User: Which surface does this small binder cover? The target is a TetR family transcriptional regulator from an Acidimicrobiaceae bacterium, and the binder is a 63-residue minibinder.
Target sequence: MSDPRTDLAADEAPRAADGRVAGRRGQATRQRLLAATRTAIADSPYRDLTVVDISRRADTSPATFYQYFPDVEAAVLALIDELTDAGGRQLRALVTDAAWESGDAAAGLSQGFLAFFAEHGELLRVADLAALEGDDRFRQLRTRLFNGVFLALKDLAHEARAVGAIDASTSPGGIASVLTTMLTQVSSHRRGFESWGVSADELAATMAAVIDATVRGDGRASL
Starting binder sequence: MNSDLSKDLEKLQRLFDILFTLFDLEEMTDDEEDKKELRKLIEKTMKEIFETMERIVERNEKN

Here is the predicted structure of the unmutated complex.
Amino acid sequence: MSDPRTDLAADEAPRAADGRVAGRRGQATRQRLLAATRTAIADSPYRDLTVVDISRRADTSPATFYQYFPDVEAAVLALIDELTDAGGRQLRALVTDAAWESGDAAAGLSQGFLAFFAEHGELLRVADLAALEGDDRFRQLRTRLFNGVFLALKDLAHEARAVGAIDASTSPGGIASVLTTMLTQVSSHRRGFESWGVSADELAATMAAVIDATVRGDGRASL
Amino acid sequence: MNSDLSKDLEKLQRLFDILFTLFDLEEMTDDEEDKKELRKLIEKTMKEIFETMERIVERNEKN
Repeated sequence: MSDPRTDLAADEAPRAADGRVAGRRGQATRQRLLAATRTAIADSPYRDLTVVDISRRADTSPATFYQYFPDVEAAVLALIDELTDAGGRQLRALVTDAAWESGDAAAGLSQGFLAFFAEHGELLRVADLAALEGDDRFRQLRTRLFNGVFLALKDLAHEARAVGAIDASTSPGGIASVLTTMLTQVSSHRRGFESWGVSADELAATMAAVIDATVRGDGRASL
Repeated sequence: MNSDLSKDLEKLQRLFDILFTLFDLEEMTDDEEDKKELRKLIEKTMKEIFETMERIVERNEKN
């Protein structure tokens, strides 16, 4: 079972911006730059991020930054790429849980999205803004992150329509799109909702109820 | 009944589209007073989103 290929990590080491393969010190420096970028995103608007500030946070120089990343966007893209791999699995697990079959899954999905955005929210918001500005690299990563949830909701809406629980004229893809947008946007902007008295628990419960109403219907449609 | 749910989902979709547009405009705007006005519109739109979600829930619970 063990993979003897762990030694090959050096052959797959991240390349510096000038194309040189980074050694062990170079990998550590690259990770310090990524950690500094993550911290800067938490402290400042994305548009205000600079190579100078990120380099200072990493205890290095702008010249060193440019050895690993051509610009701030590349460093942010690397962070989101890392998140997409682990985060995508985390979010997909919320929709493939046996709980969907028991009827509790909408609550778990809503709570899971709120928790996911509480942990990664600043980075995810940056990805959303960059995608809105037309950067296709950010849009593709964001799509990969949420696609499993979208497809699961679409399948549920298809089933509900097939049994008459929701209107035959309703688009399951449209429902899945609205619900996935609700999950991401409400979770991303939770603090705005909380500012006029809606608790995180209330947001989760309300989103879960909307999901059930749109992908399960009443289950006893008048057929 | 399904017509009412479809109307609320369409409204919710439009509100999310408005929200995306307002965020894009806020990002493109440099004047701080204009940014403040856009932020007020964003907050109002978020409130209407939640109210629409609540209406969907309340209707479903009464049915």

Reply: It covers a mostly helical surface that is largely greasy, with V178, M182, F193, W196 and V210 prominent and the more polar T181, Q185 and H189 among them. The binder lays two helices on it. Helix 1 places L9, L12, Q13, F16, F20 and F23 along the stretch from V178 to H189, with L9 at T214. Helix 2 places M46, K47, F50, M53, I56, V57 and N60 along F193, W196 and the helix containing V210 and A213. Every gain, loss or neutral result discussed here is a computed estimate, as are the structures; none is a measurement. Each step edits the working design, which changes only when a variant is predicted to be better.

User: The first step combines F16N, M46Q and F50A. How does it do?

Reply: F16N, M46Q and F50A together are expected to reduce affinity strongly, so the working design stays as it is. In it, the target's T181, M182 and Q185 hold F16, G192 and F193 hold M46, and a pocket of F193, W196, V198, L203 and T206 holds F50. The variant has no reliably predicted placement, so its new contacts can't be read. A likely reason is that two polar side chains and one very small one replace large apolar ones on a greasy surface. The step can't say which edit matters most.

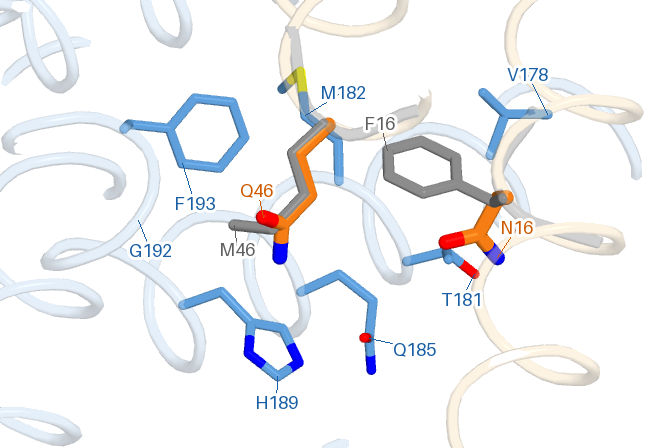
Close-up of F16N and M46Q, with the old side chains in gray, the new ones in orange and target residues such as M182, Q185 and F193 in blue. The close-ups each come from a single predicted structure, whose polar contacts are dashed; a bond that most other predictions lack is treated as absent in the text.

User: Now F50A goes in by itself. What happens?

Reply: F50A alone is predicted to be deleterious, by a plain margin, and it is not kept. F50 sits in helix 2 and fills the space between F193, W196, V198, L203 and T206. With alanine there, the prediction no longer places the binder with any certainty. Alanine probably leaves much of that apolar space empty. Because this is a single edit, the loss belongs to position 50.

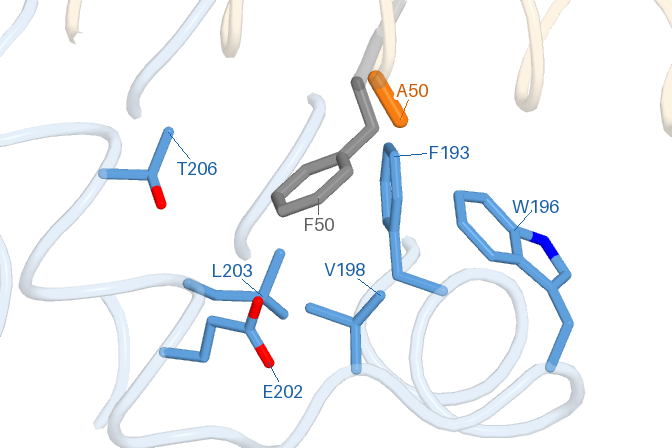
Close-up of F50A, with the target's F193, W196, V198, L203 and T206 among the residues around it.

User: What about M28F, near the end of helix 1?

Reply: M28F is predicted to be neutral, and the working design is unchanged. M28 has no lasting contact with the target, whereas F28 rests against the target's E133. The new contact seems to bring little, perhaps because an aromatic ring gains little from a charged glutamate.

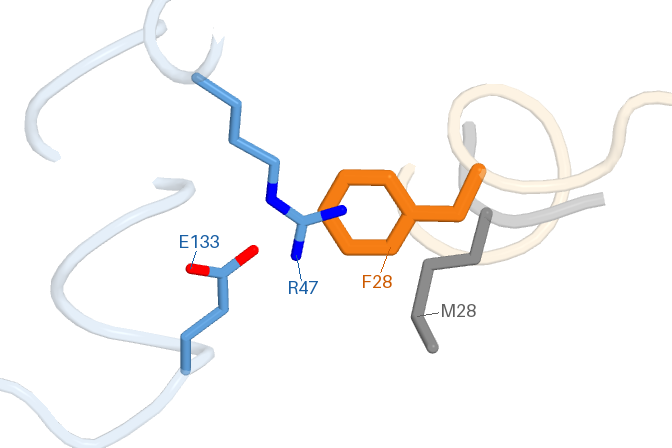
Close-up of M28F, with the target's R47 and E133 drawn.

User: The next step makes three edits: N2H, L9I and K47V. Better or worse?

Reply: N2H, L9I and K47V together come out behind in the prediction, clearly though not drastically, and none is carried forward. Before the edits, N2 only grazes the target's D167, L9 lies on T214, and K47 lies along W196. Afterwards the binder's position is uncertain. One plausible factor is that valine is too short to cover W196 as lysine's long chain does, but the three edits aren't separated.

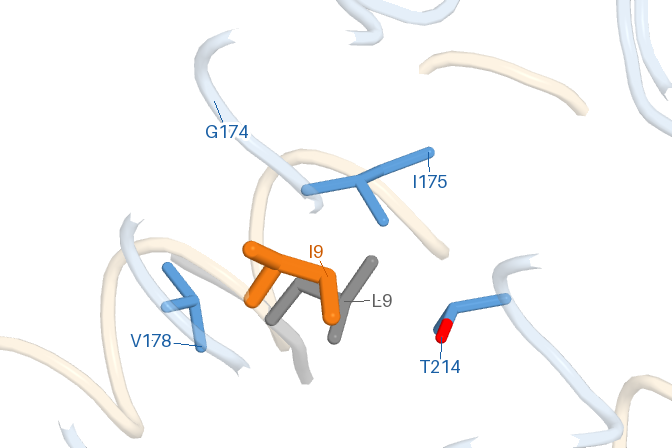
Close-up of L9I, with the target's G174, I175, V178 and T214 drawn.

User: Then Q13V and E27W, both in helix 1?

Reply: Q13V with E27W is expected to reduce affinity, again by a plain margin, so the working design keeps Q13 and E27. Q13 rests on the target's V178, while E27 has no steady partner in this model. The variant's pose can't be trusted. The contacts don't explain the loss: valine against V178 looks reasonable on paper, and nothing shows which edit does the harm.

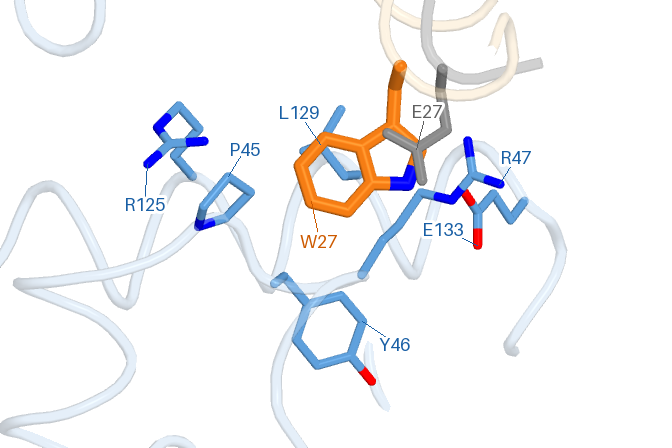
Close-up of E27W, with the target's R47, R125, L129 and E133 among the residues nearby.

User: How does the combination of L19F, E27Q and I56K fare?

Reply: L19F, E27Q and I56K together are predicted to be strongly harmful, and the working design stays put. L19 and E27 start without steady target contacts, but I56, in helix 2, lies against the target's V210. The variant can't be placed dependably. The likeliest problem is I56K, which sets a charged side chain where an apolar one meets valine, though the other two edits could contribute.

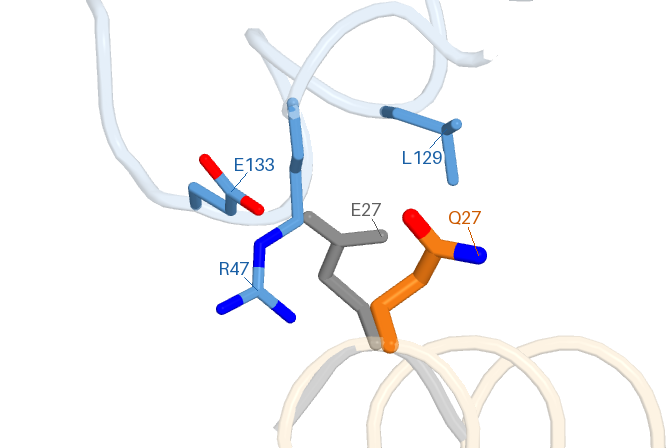
Close-up of E27Q, with the target's R47, L129 and E133 drawn.

User: Next is F20L, a single edit in the middle of helix 1. Does the smaller side chain matter?

Reply: F20L is expected to enhance affinity by a large margin, and it is carried forward, so the working design now has L20. F20 lies against the target's Q185, and L20 makes only glancing contact with the same residue. The contacts therefore don't explain the gain, since the favored side chain touches the target less. The edit stands alone, so the predicted benefit does belong to it, at least in this setting.

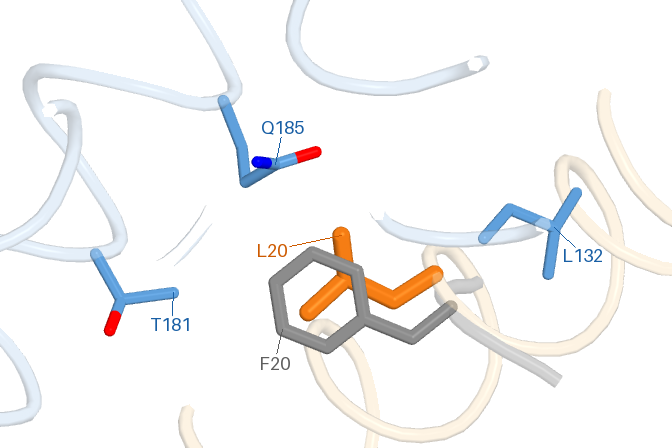
Close-up of F20L, with the target's L132, T181 and Q185 drawn.

User: On that new working design, what do L5K and M46Y do?

Reply: L5K with M46Y comes out far behind in the prediction, and neither is kept. In the updated model, L5 sits on the target's T214, and M46 is surrounded by H189, G192, F193 and W196. The changed binder has no dependable placement. Lysine probably gives up apolar contact at position 5, and tyrosine is a bulkier, stiffer replacement for methionine at 46. The share of each is unknown.

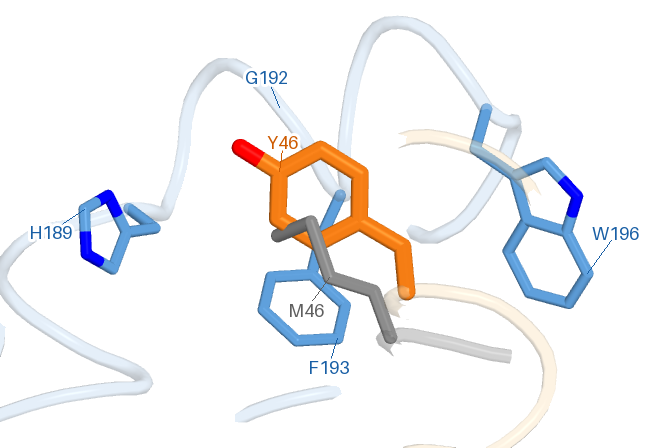
Close-up of M46Y, with the target's H189, G192, F193 and W196 drawn.

User: E61R swaps a negative charge for a positive one near the end of helix 2. Any effect?

Reply: E61R is predicted to be harmless, with no real change either way, so the working design keeps E61. Neither the glutamate nor the arginine has a steady contact with the target here. That fits the flat result: a charge with no close partner probably has little influence.

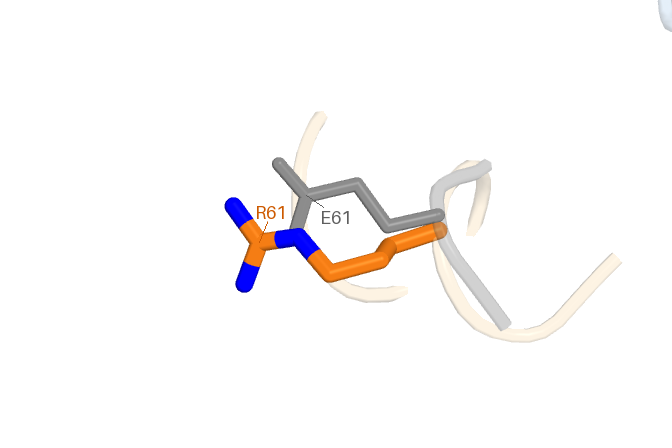
Close-up of E61R, where no target residue is close enough to be drawn.

User: And I42M with I49L, two gentle-looking swaps in helix 2?

Reply: I42M and I49L together are expected to reduce affinity strongly, and the working design is untouched. Position 42 has no steady contact before or after. Position 49 stays on the target's F193 with either side chain. The visible loss is elsewhere, where M53 lets go of the target's M207. That may reflect a small change in how the apolar side chains fit together, but the contacts don't fully account for so large a drop.

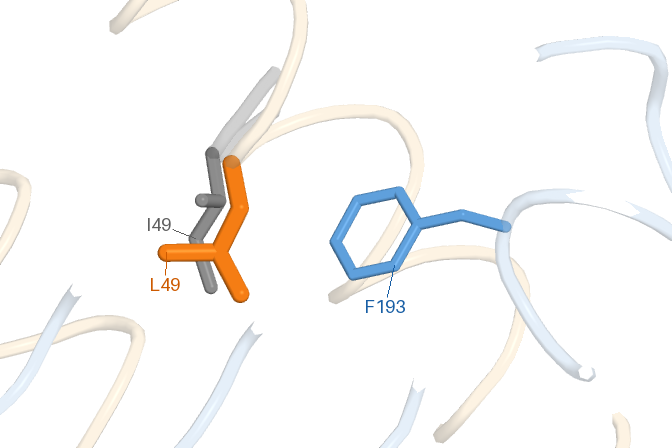
Close-up of I49L, with the target's F193 drawn.

User: What about L12I, F16L and I42F?

Reply: L12I, F16L and I42F as a set are predicted to be very deleterious, so all three are dropped. L12 covers the target's V178, F16 reaches T181, M182, Q185 and V186, and I42 touches nothing steadily. No trustworthy pose emerges for the variant. Leucine is smaller than phenylalanine and probably covers less of the surface around M182, but this step doesn't isolate F16L.

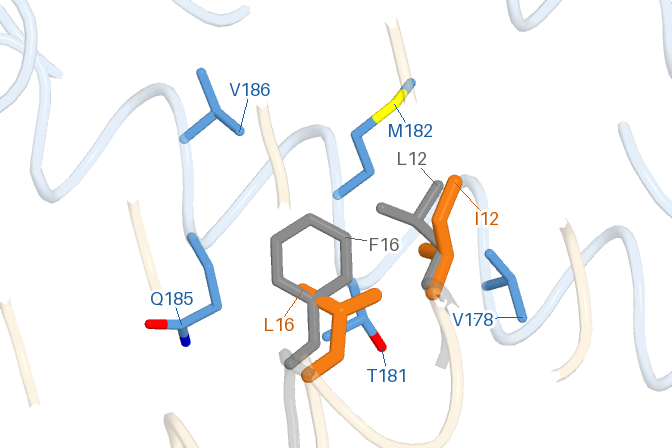
Close-up of F16L and L12I, with the target's V178, T181, M182, Q185 and V186 drawn.

User: This step has N2S, L20F and F23M, which puts phenylalanine back at 20. How does it come out?

Reply: N2S, L20F and F23M together are predicted to be strongly harmful, and the working design keeps N2, L20 and F23. S2 gains a hydrogen bond to the target's D167, F20 still only skims Q185, and M23 stays on H189 as F23 does. Meanwhile L12 loses V178 and M53 loses M207. Those lost apolar contacts may outweigh one new polar one, though which edit causes them is unclear.

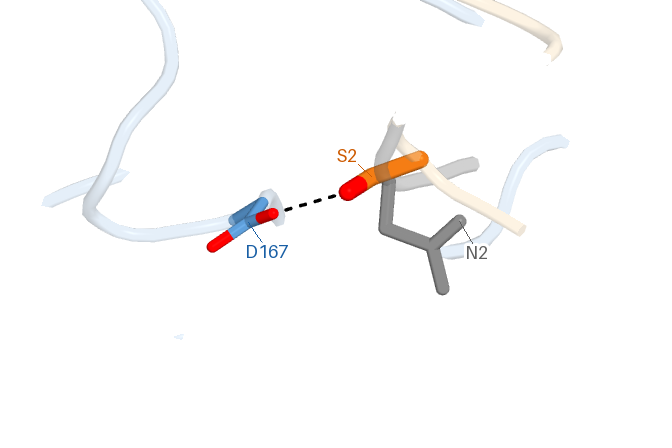
Close-up of N2S, with the target's D167 drawn.

User: Then L41K and N60A, both in helix 2?

Reply: L41K with N60A comes out clearly ahead in the prediction, and both edits are carried forward. Position 41 has no steady target contact with either side chain. N60 rests on the target's A213, while A60 touches A213 and D218 only lightly. The contacts don't explain the improvement, and the two edits can't be credited separately.

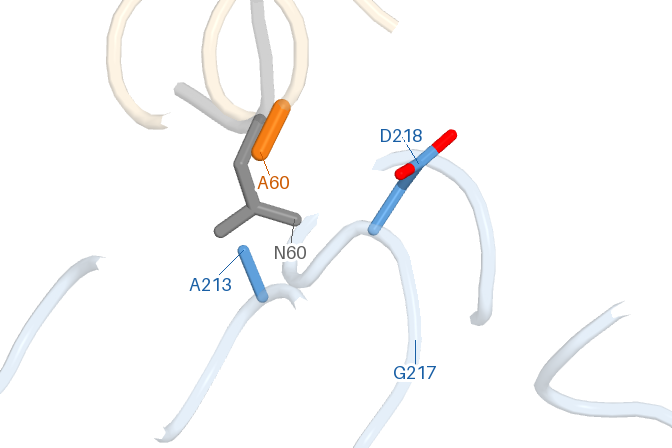
Close-up of N60A, with the target's A213, G217 and D218 drawn.

User: I49Y tests position 49 alone. What does it show?

Reply: I49Y is expected to reduce affinity by a large margin, so I49 stays. I49 sits on the target's F193, whereas Y49 turns up against M182. F16 then loses M182 and V186, and E27 loses L129. Tyrosine is larger and more polar than isoleucine, so it probably crowds its neighbors at the interface. Here the harm can be pinned on a single edit.

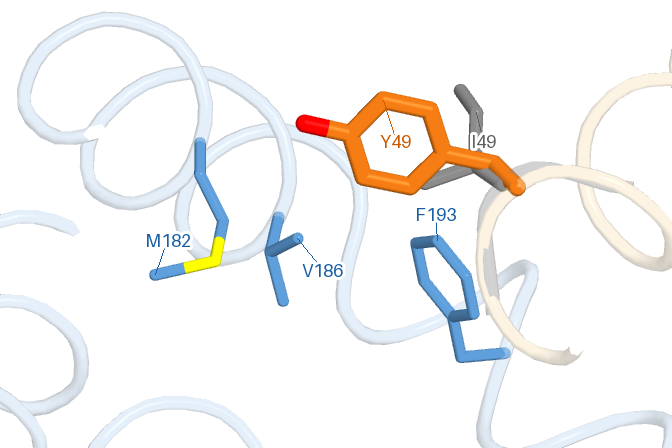
Close-up of I49Y, with the target's M182, V186 and F193 drawn.

User: Is K47R any different from lysine?

Reply: K47R is predicted to be neutral, and the working design keeps K47. Both side chains lie against the target's W196. Both are long and positively charged, which probably explains why the exchange costs nothing and gains nothing.

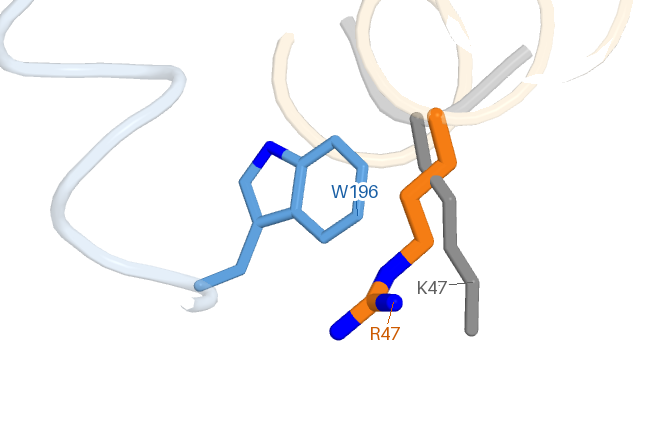
Close-up of K47R, with the target's W196 drawn.

User: Now R14K is paired with E61R. Does the pair do anything?

Reply: R14K and E61R together make no meaningful difference in the prediction, so neither is adopted. Positions 14 and 61 have no steady target contacts before or after, which fits an unchanged estimate.

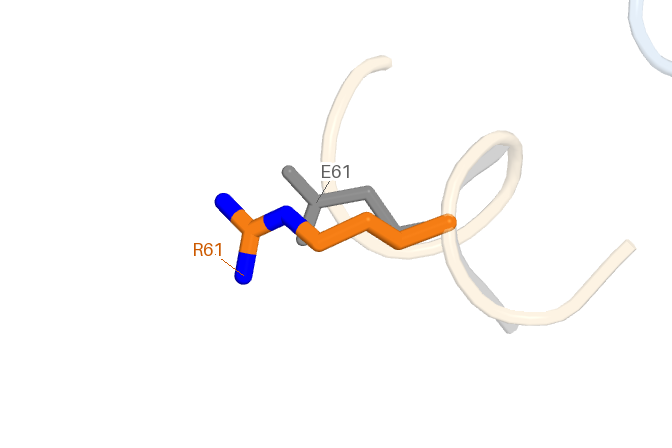
Close-up of E61R, with no target residue near enough to be drawn.

User: What about L20F, K44P and E61R together?

Reply: L20F, K44P and E61R as a set are predicted to be beneficial, by a plain margin, and all three are carried forward. The binder also shifts on the target. L20 lies on Q185, while F20 now spans Q185, V186, H189 and F193. R61 gains G219, and P44 touches nothing steadily. L9 trades T214 for V178, L19 gains F193 and F23 gains G192, while F16 gives up Q185 and V186. The broad aromatic side chain at 20 may suit this shifted pose, but no single edit can be credited.

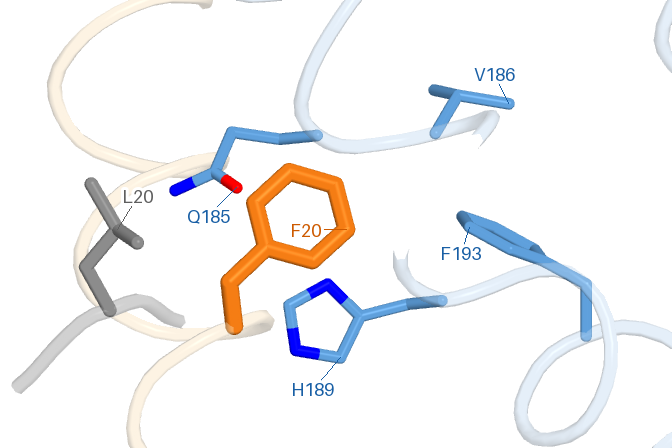
Close-up of L20F, with the target's Q185, V186, H189 and F193 drawn.

User: So which design is best overall?

Reply: The one from that last step, predicted to be far better than the start. It differs from the start by L41K, K44P, N60A and E61R, with position 20 back to phenylalanine. The model places it with confidence, and it shows D24 and E27 in salt bridges with the target's R125, D24 hydrogen-bonded to H189, and Q13 hydrogen-bonded to T181.
Final binder sequence: MNSDLSKDLEKLQRLFDILFTLFDLEEMTDDEEDKKELRKKIEPTMKEIFETMERIVERARKN

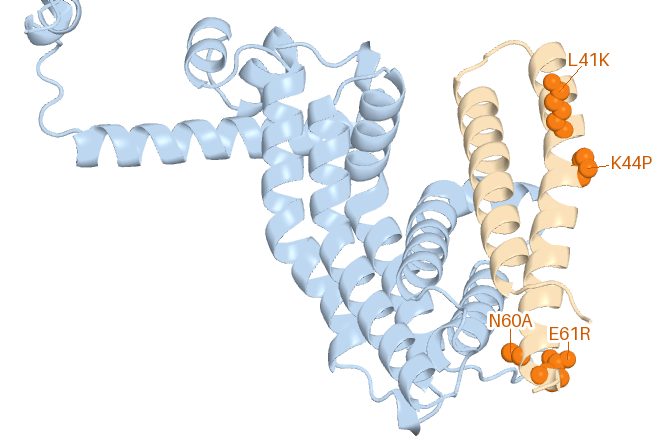
The whole final complex, with the target in pale blue, the binder in pale orange and the side chains that differ from the start as orange spheres.

User: What does this target want from a binder?

Reply: The predictions favor two helices that keep large apolar side chains on the greasy surface. The firmest lessons come from single edits: phenylalanine at 50, in the pocket by F193, V198 and T206, and isoleucine at 49, where tyrosine is strongly disfavored.

Other positions carry more doubt, because their edits came in groups. F16 near T181 and M182, M46 near F193 and W196, L12 on V178, and I56 by V210 all look worth keeping, since every group that replaced them is predicted to be worse. At 47, a long positive side chain against W196 seems to suffice, as lysine and arginine score alike. An acid at 27 is a sensible choice given R125 in the final model, though its replacements were never tested alone.

Position 20 depends on its surroundings: leucine is favored in the original pose, while phenylalanine belongs to the favored set in the shifted one. Alanine at 60 and lysine at 41 are favored only as a pair. Arginine at 61 is neutral until it joins L20F and K44P.

What to avoid is polar, charged or undersized side chains where the binder meets V178, M182, F193 or V210, and added bulk at 49. A new contact is not enough by itself, either: M28F gains one without any predicted benefit.